Mutating an antibody Fv against a FlgN family protein

Target, a FlgN family protein: MSGAAKMTRPQALTRVLRGVSDDIAAYGALLELQEQQFQAALRHQPARLSALAESINAAVDGMEQRRRQRVSLVRGLSGAGGTMNQIIELLQGAPRLQLETDWAALEQMVLECKRLNQRNSHLLTEQYSIMQRVLHGEDDTYAPG

Starting Fv, numbered sequentially along each chain: VH: QVQLQESGPGLVKPSETLSLTCTVSGFPVSKAPWHWVRQAPGKGLEWLGVIIQKAGTGYNTPFTSRLTISVDTSKNQFSLKLSSVTAADTAVYYCAREKYKAFDHWGQGTLVTVSS VL: EIVLTQSPDFQSVTPKEKVTITCRASQSVSNVLHWYQQKPDQSPKLLIKHASILQSGIPSRFSGSGSGTDFTLTINSLEAEDAATYYCQQNYEFPDTFGQGTKLEIK

The two are predicted to dock like this:
């Protein structure tokens, strides 16, 4: 409660909006790493694959930290069962439009990251399970309705 | 596969409403954000607005009072209405699909001329 | 609103040379910046998404780099068919904005 208890509602809403924008950027970076992973697998480049696995794991850890922060902010704004749609309803004008479009885009990017992970796992059997835990965590964020 | 096609009148009188339709084939209009972008002759691209079936619309600031974007899922179409047009609204109008924040499919564009 | 400023506005170039086009944002857009090519009398075509990701079907002579405020589109070994106008676009922050365009002509 300490962080949420110190924020005004406008400050908390601004942090939610910025957090979703930052997650879009992070998923864009993850898509690039996954494409590099595919190419390294096709070219049989094990040193590059090892370095990419470390970068992907770091990106995934960062995304999980931001997801937890987002869930905490949403709970502070709308209660324990709070949803992003309830947060959107608290906004008007340009901030509302941005959050609506960004949240929809983030869902599409999560789905694409899952697709690329499945594609790459055909080539890389041992690295698959770590990625699936994070992507399933994003699905749980969307599910509380 | 995915194709977008703009249609509508090419000539609109000043003060009237410009009305365009984008017909989407090969992909459900309910499954993506859809955009309108225009380009005045010899000028750059200008973003007009977006519609997401379940989330609503967003309009660029200069157009908030004049622009309406709507979707018709039964026809797999989305539409633009721009009211109170002037010669400054003469442009090629494009519809586009957003995927992963980028506009990966565009219609061919349709020229709309605002003239007496 | 975020202003994107491209450089140069116009460039006349020789085939097989390397071409660099820049896009500068008035504030950070992270990596949420995309590049489009528009040939005369055609629709824009997506080249690069998220600053550096090459769109499927685009020749490998095209590449993008940058993050934050400074972005670069590079064409290695220019081809005659690359004569076009190039636009950067951001949609990190509402509203979406485009750069003013960079026109490339072939000598």
């Amino acid at each position: 409660m300490s962080g949420a208890a110190k924020m005004t509602r406008p400050q908390a809403l601004t942090r939610v909006l910025r957090g979703v924008s930052d997650d879009i950027a992070a998923y864009g970076a993850l898509l690039e790493l996954q494409e590099q992973q595919f190419q390294a697998a096709l070219r049989h480049q094990p040193a590059r694959l090892s370095a990419l696995a470390e970068s992907i794991n770091a990106a995934v850890d960062g995304m999980e930290q931001r997801r937890r922060q987002r869930v905490s902010l949403v709970r502070g704004l709308s209660g324990a069962g709070g949803t992003m749609n309830q947060i959107i309803e608290l906004l008007q004008g340009a901030p509302r439009l941005q959050l609506e479009t960004d949240w929809a885009a983030l869902e599409q990017m999560v789905l694409e990251c899952k697709r690329l992970n499945q594609r790459n796992s055909h080539l890389l059997t041992e690295q698959y399970s770590i990625m699936q835990r994070v992507l399933h965590g994003e699905d749980d964020t969307y599910a509380p309705g | 596969q995915v194709q977008l096609q703009e249609s509508g009148p090419g000539l609109v009188k000043p003060s009237e409403t410009l009305s365009l339709t984008c017909t989407v084939s090969g992909f459900p209009v309910s499954k993506a954000p859809w955009h309108w972008v225009r380009q005045a002759p010899g000028k750059g691209l200008e973003w007009l607005g977006v519609i997401i079936q379940k989330a609503g619309t967003g309009y660029n600031t200069p157009f908030t009072s004049r622009l309406t974007i709507s979707v018709d899922t039964s026809k797999n179409q989305f539409s633009l209405k721009l009211s109170s047009v002037t010669a400054a609204d003469t442009a090629v109008y494009y519809c586009a699909r957003e995927k992963y924040k980028a506009f990966d499919h565009w219609g061919q564009g349709t020229l709309v001329t605002v003239s007496s | 609103e975020i202003v994107l400023t491209q450089s140069p506005d116009f460039q006349s170039v020789t085939p097989k040379e390397k071409v660099t086009i820049t896009c500068r944002a008035s504030q950070s857009v992270s990596n949420v910046l995309h590049w489009y090519q528009q040939k005369p009398d055609q629709s824009p075509k997506l080249l690069i998404k998220h600053a550096s990701i090459l769109q499927s079907g685009i020749p490998s002579r095209f590449s993008g780099s940058g993050s934050g405020t400074d972005f670069t589109l590079t064409i290695n070994s220019l081809e005659a068919e690359d004569a076009a106008t190039y636009y950067c676009q951001q949609n990190y922050e509402f509203p979406d904005t485009f750069g003013q365009g960079t026109k490339l002509e072939i000598k």

All structures and outcomes described here are computed predictions, and none has been checked by experiment.

Trial 1. The variant with heavy K101I and light Y92W was predicted to underperform the starting design in binding. Heavy Lys101 had formed a salt bridge with target Asp102, while light Tyr92 had hydrogen-bonded to target Arg18 and Asp22. The variant could not be placed reliably on the target. Losing the charge, the hydroxyl or both may have been responsible, and the starting design remained the current lead.

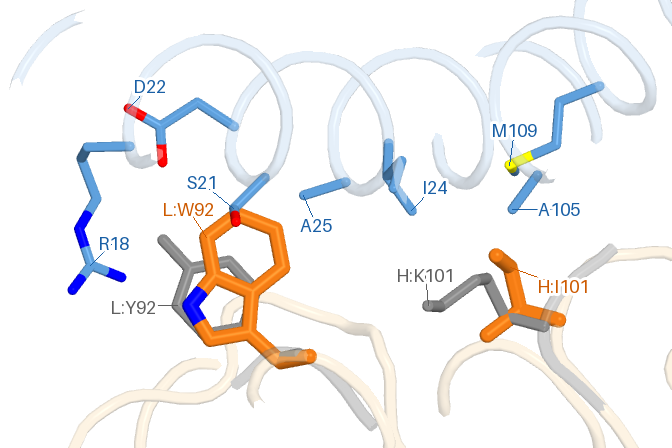
Light Y92W and heavy K101I are laid onto the earlier pose, with old side chains gray, new ones orange and target residues, including Arg18, Asp22 and Ile24, blue. Here and below, any dashes link polar atoms that lie close in one sampled model; the text counts only contacts that most of the models share.

Trial 2. Grafting heavy E98D and Y100I onto the current lead loosened its predicted grip. Heavy Glu98 had only grazed target Ala105, but heavy Tyr100 had rested against target Met109 and Glu112 and hydrogen-bonded to the latter. No dependable binding mode emerged. Loss of the tyrosine seemed the likelier cause, although neither mutation was tested alone, and both were dropped.

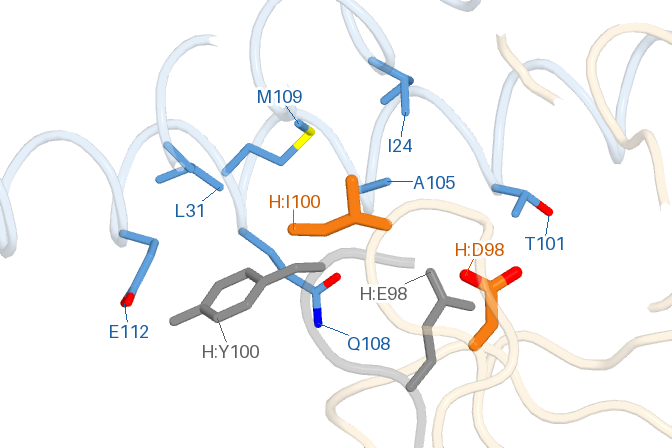
Heavy E98D and Y100I are shown with target residues including Ala105, Met109 and Glu112.

Trial 3. All told, the light H50Y variant was expected to bind much like the current lead. Both histidine and tyrosine lay against target Gly28, suggesting that the helix surface left open by glycine accepted either flat ring. Histidine was retained.

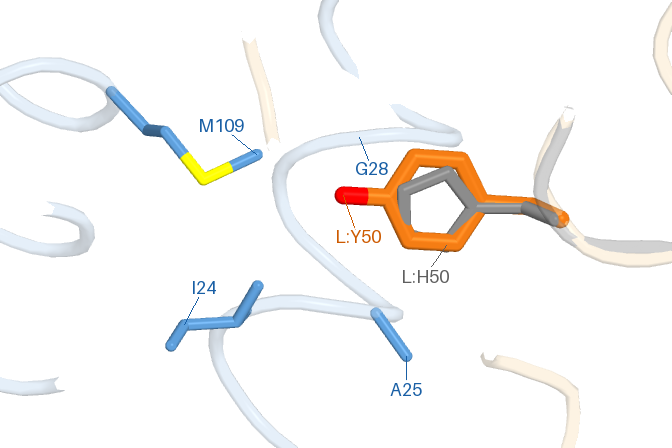
Light H50Y is shown near target Ile24, Ala25 and Gly28, with the old binder laid onto the new pose.

Trial 4. The light E93S variant's predicted binding paralleled that of the current lead. The glutamate had formed a salt bridge with target Arg18, whereas serine merely brushed target Gln98. That ion pair apparently added little, as is common for charges exposed to water. Glutamate stayed.

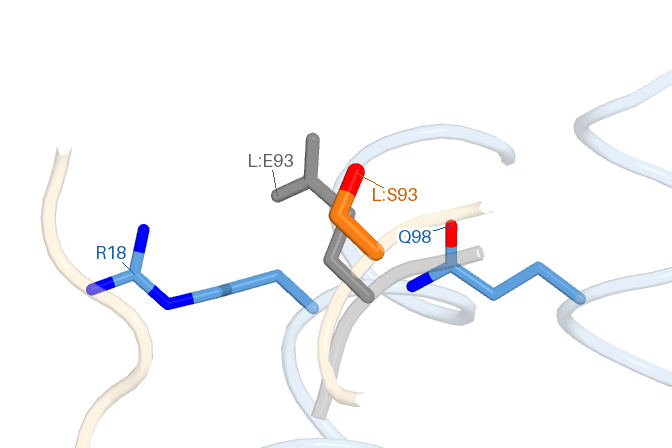
Light E93S is shown with target Arg18 and Gln98.

Trial 5. Adding heavy G56H and light E93D to the current lead improved its modelled grip. Heavy Gly56 had made no lasting contact, but histidine packed against target Glu100 and hydrogen-bonded to it, and heavy Ile52 now met the same residue. Light Asp93 preserved the salt bridge with target Arg18. The new polar contact was the more plausible source of the gain, though it was not isolated. Both mutations were carried forward.

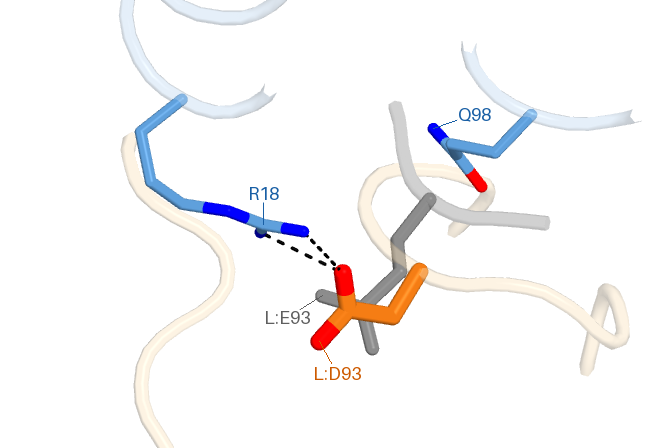
Light E93D is shown with target Arg18 and Gln98.

Trial 6. Overall, the variant with heavy V50L, heavy Y100H and light L54D was predicted to bind far more weakly than the current lead. Of the replaced residues, only heavy Tyr100 had steadily engaged the target, at Leu31, Met109 and Glu112. The variant had no well-defined placement. A smaller, more polar ring may have suited that partly hydrophobic patch poorly, or the other mutations may have disturbed the Fv itself. All were discarded.

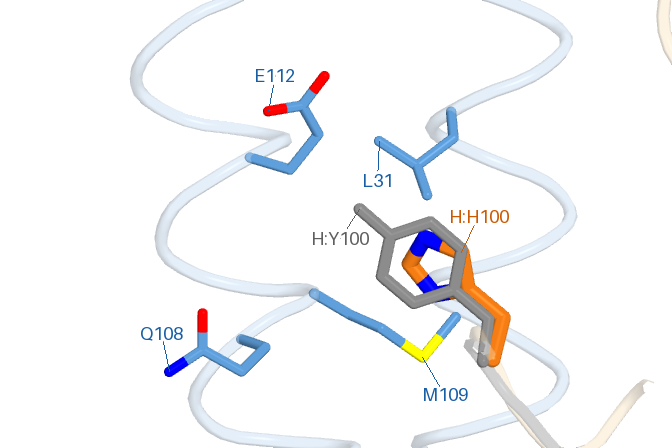
Heavy Y100H is laid onto the earlier pose beside target Leu31, Gln108, Met109 and Glu112.

Trial 7. The light N31W variant's computed binding fell far short of the current lead's. The asparagine had sat against target Ala25, and with tryptophan no reliable complex was obtained. The rigid indole was perhaps too bulky so close to the helix, and it was rejected.

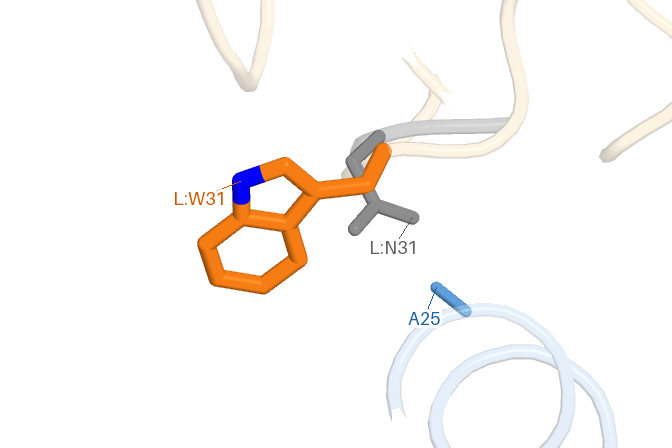
Light N31W is shown beside target Ala25.

Trial 8. Introducing light N31F into the current lead loosened its predicted hold. Phenylalanine touched target Ala25 just as asparagine had, so the contacts did not explain the decline. The larger loss with tryptophan suggested a penalty that grew with aromatic bulk. Asparagine was kept.

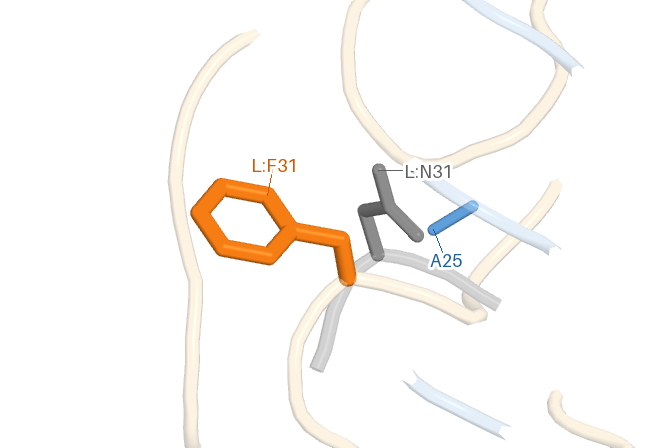
Light N31F is shown beside target Ala25.

Trial 9. On balance, the light D93T variant was modelled to bind about as well as the current lead. Threonine gave up the salt bridge with target Arg18 and only skimmed target Gln98. As with serine, the charge appeared dispensable. The lead kept aspartate.

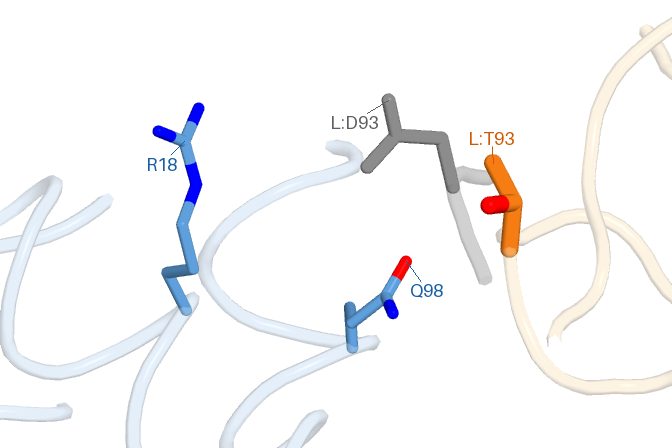
Light D93T is shown with target Arg18 and Gln98.

Trial 10. With light V32N and D93E, predicted binding roughly matched that of the current lead. Light Val32 had packed against target Ala25, whereas asparagine hydrogen-bonded to the backbone of target Ser21. Target Arg18 lost both its salt bridge with light residue 93 and its hydrogen bond with light Tyr92. Gains and losses may have cancelled, and the pair was not adopted.

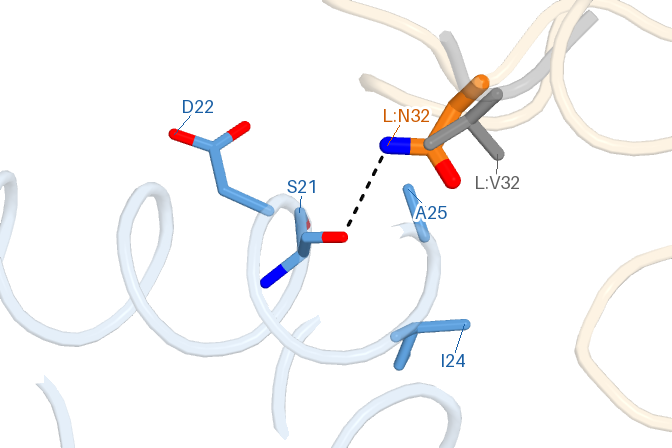
Light V32N is shown with target Ser21, Asp22, Ile24 and Ala25.

Trial 11. Grafting heavy I52N onto the current lead greatly improved its predicted grip. Isoleucine had simply leaned on target Glu100 and Thr101, while asparagine hydrogen-bonded to both and packed against target Leu97 and Thr101. Heavy Pro33 and Gln53 also closed on target Thr101, the glutamine bonding to its backbone. An amide of similar size probably satisfied polar groups that a hydrocarbon could not, outweighing the packing lost by heavy Tyr100 and light Asn31 and Phe94. This variant became the current lead.

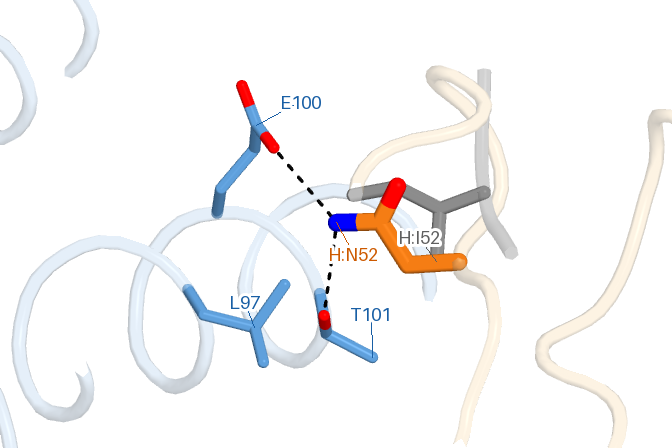
Heavy I52N is shown with target Leu97, Glu100 and Thr101.

Trial 12. All told, the variant with light N31K, D93E and F94L was predicted to bind more strongly than the current lead. Light Phe94 had packed only against target Ala94, but leucine also reached target Leu97 and Gln98, with a backbone hydrogen bond to the latter. Light Glu93 kept the salt bridge with target Arg18 and added packing, while light Lys31, like asparagine, scarcely met target Ala25. Elsewhere, heavy Tyr100 and light His50 and Tyr92 gained contacts, and heavy Gln53 released target Thr101. The branched leucine may have fitted the helix better than a ring, but the effects could not be separated. All three mutations were kept.

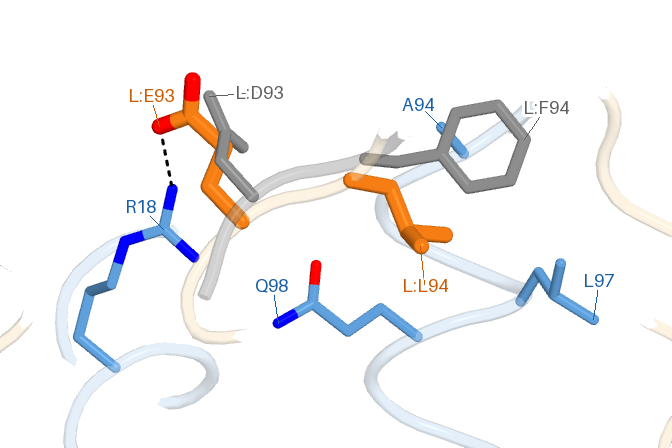
Light F94L and D93E are shown with target Arg18, Ala94, Leu97 and Gln98.

Trial 13. The light S30G variant's expected binding was on a par with the current lead's. Serine had hydrogen-bonded to target Asp22, which glycine hardly reached, so that bond seemed to contribute little. Serine remained.

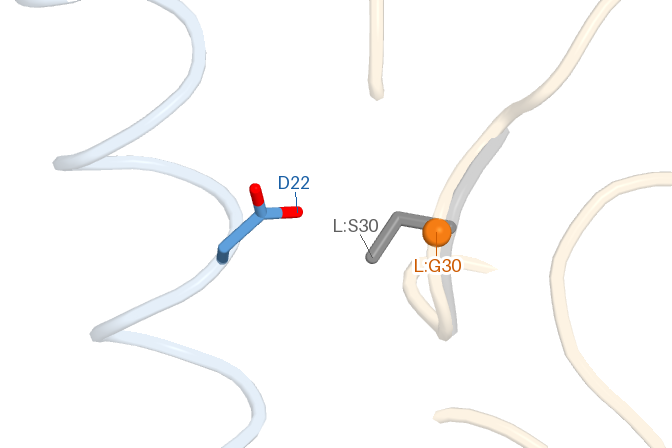
Light S30G is shown beside target Asp22.

Trial 14. Placing light V32N and L94Y in the current lead left its modelled grip essentially unchanged. Light Val32 had rested on target Ser21, but asparagine found no stable partner. Light Tyr94 still covered target Ala94, Leu97 and Gln98, without the backbone hydrogen bond, suggesting that this patch could also accommodate a ring. Neither mutation was retained.

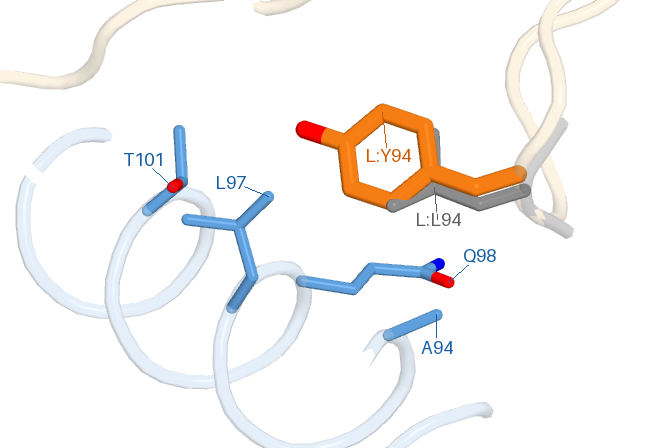
Light L94Y is shown with target Ala94, Leu97, Gln98 and Thr101.

The best design overall came from trial 12 and was predicted to bind far better than the start, with a confidently modelled interface. It carried heavy I52N and G56H and light N31K and F94L, light residue 93 having returned to glutamate.

Final Fv: VH: QVQLQESGPGLVKPSETLSLTCTVSGFPVSKAPWHWVRQAPGKGLEWLGVINQKAHTGYNTPFTSRLTISVDTSKNQFSLKLSSVTAADTAVYYCAREKYKAFDHWGQGTLVTVSS VL: EIVLTQSPDFQSVTPKEKVTITCRASQSVSKVLHWYQQKPDQSPKLLIKHASILQSGIPSRFSGSGSGTDFTLTINSLEAEDAATYYCQQNYELPDTFGQGTKLEIK

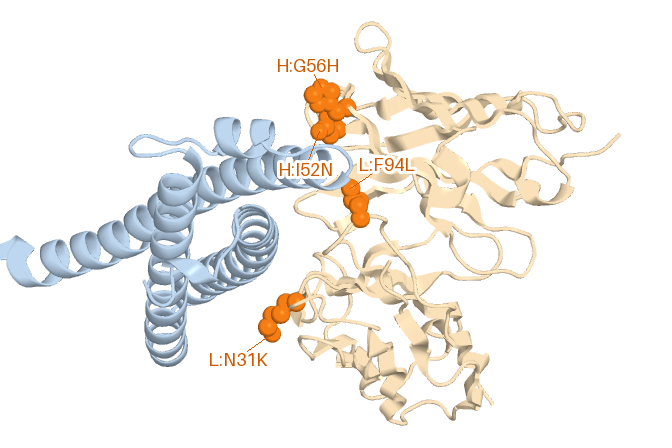
The final complex is shown with the target pale blue, the binder pale orange and side chains that differ from the start as orange spheres.

For this target, the predictions favored hydrogen-bonding partners for its Glu100 and Thr101, most clearly asparagine at heavy 52 and probably histidine at heavy 56. Combined mutations supported keeping heavy Tyr100 against target Leu31 and Met109, the positive heavy Lys101 opposite target Asp102, and light Tyr92 beside target Arg18 and Asp22. Light 94 suited a side chain, such as leucine, able to cover target Ala94, Leu97 and Gln98. Light 30, 50 and 93 tolerated the substitutions tried. The predictions argued against bulky aromatics at light 31 and, less directly, against isoleucine or histidine at heavy 100 and losing the charge at heavy 101.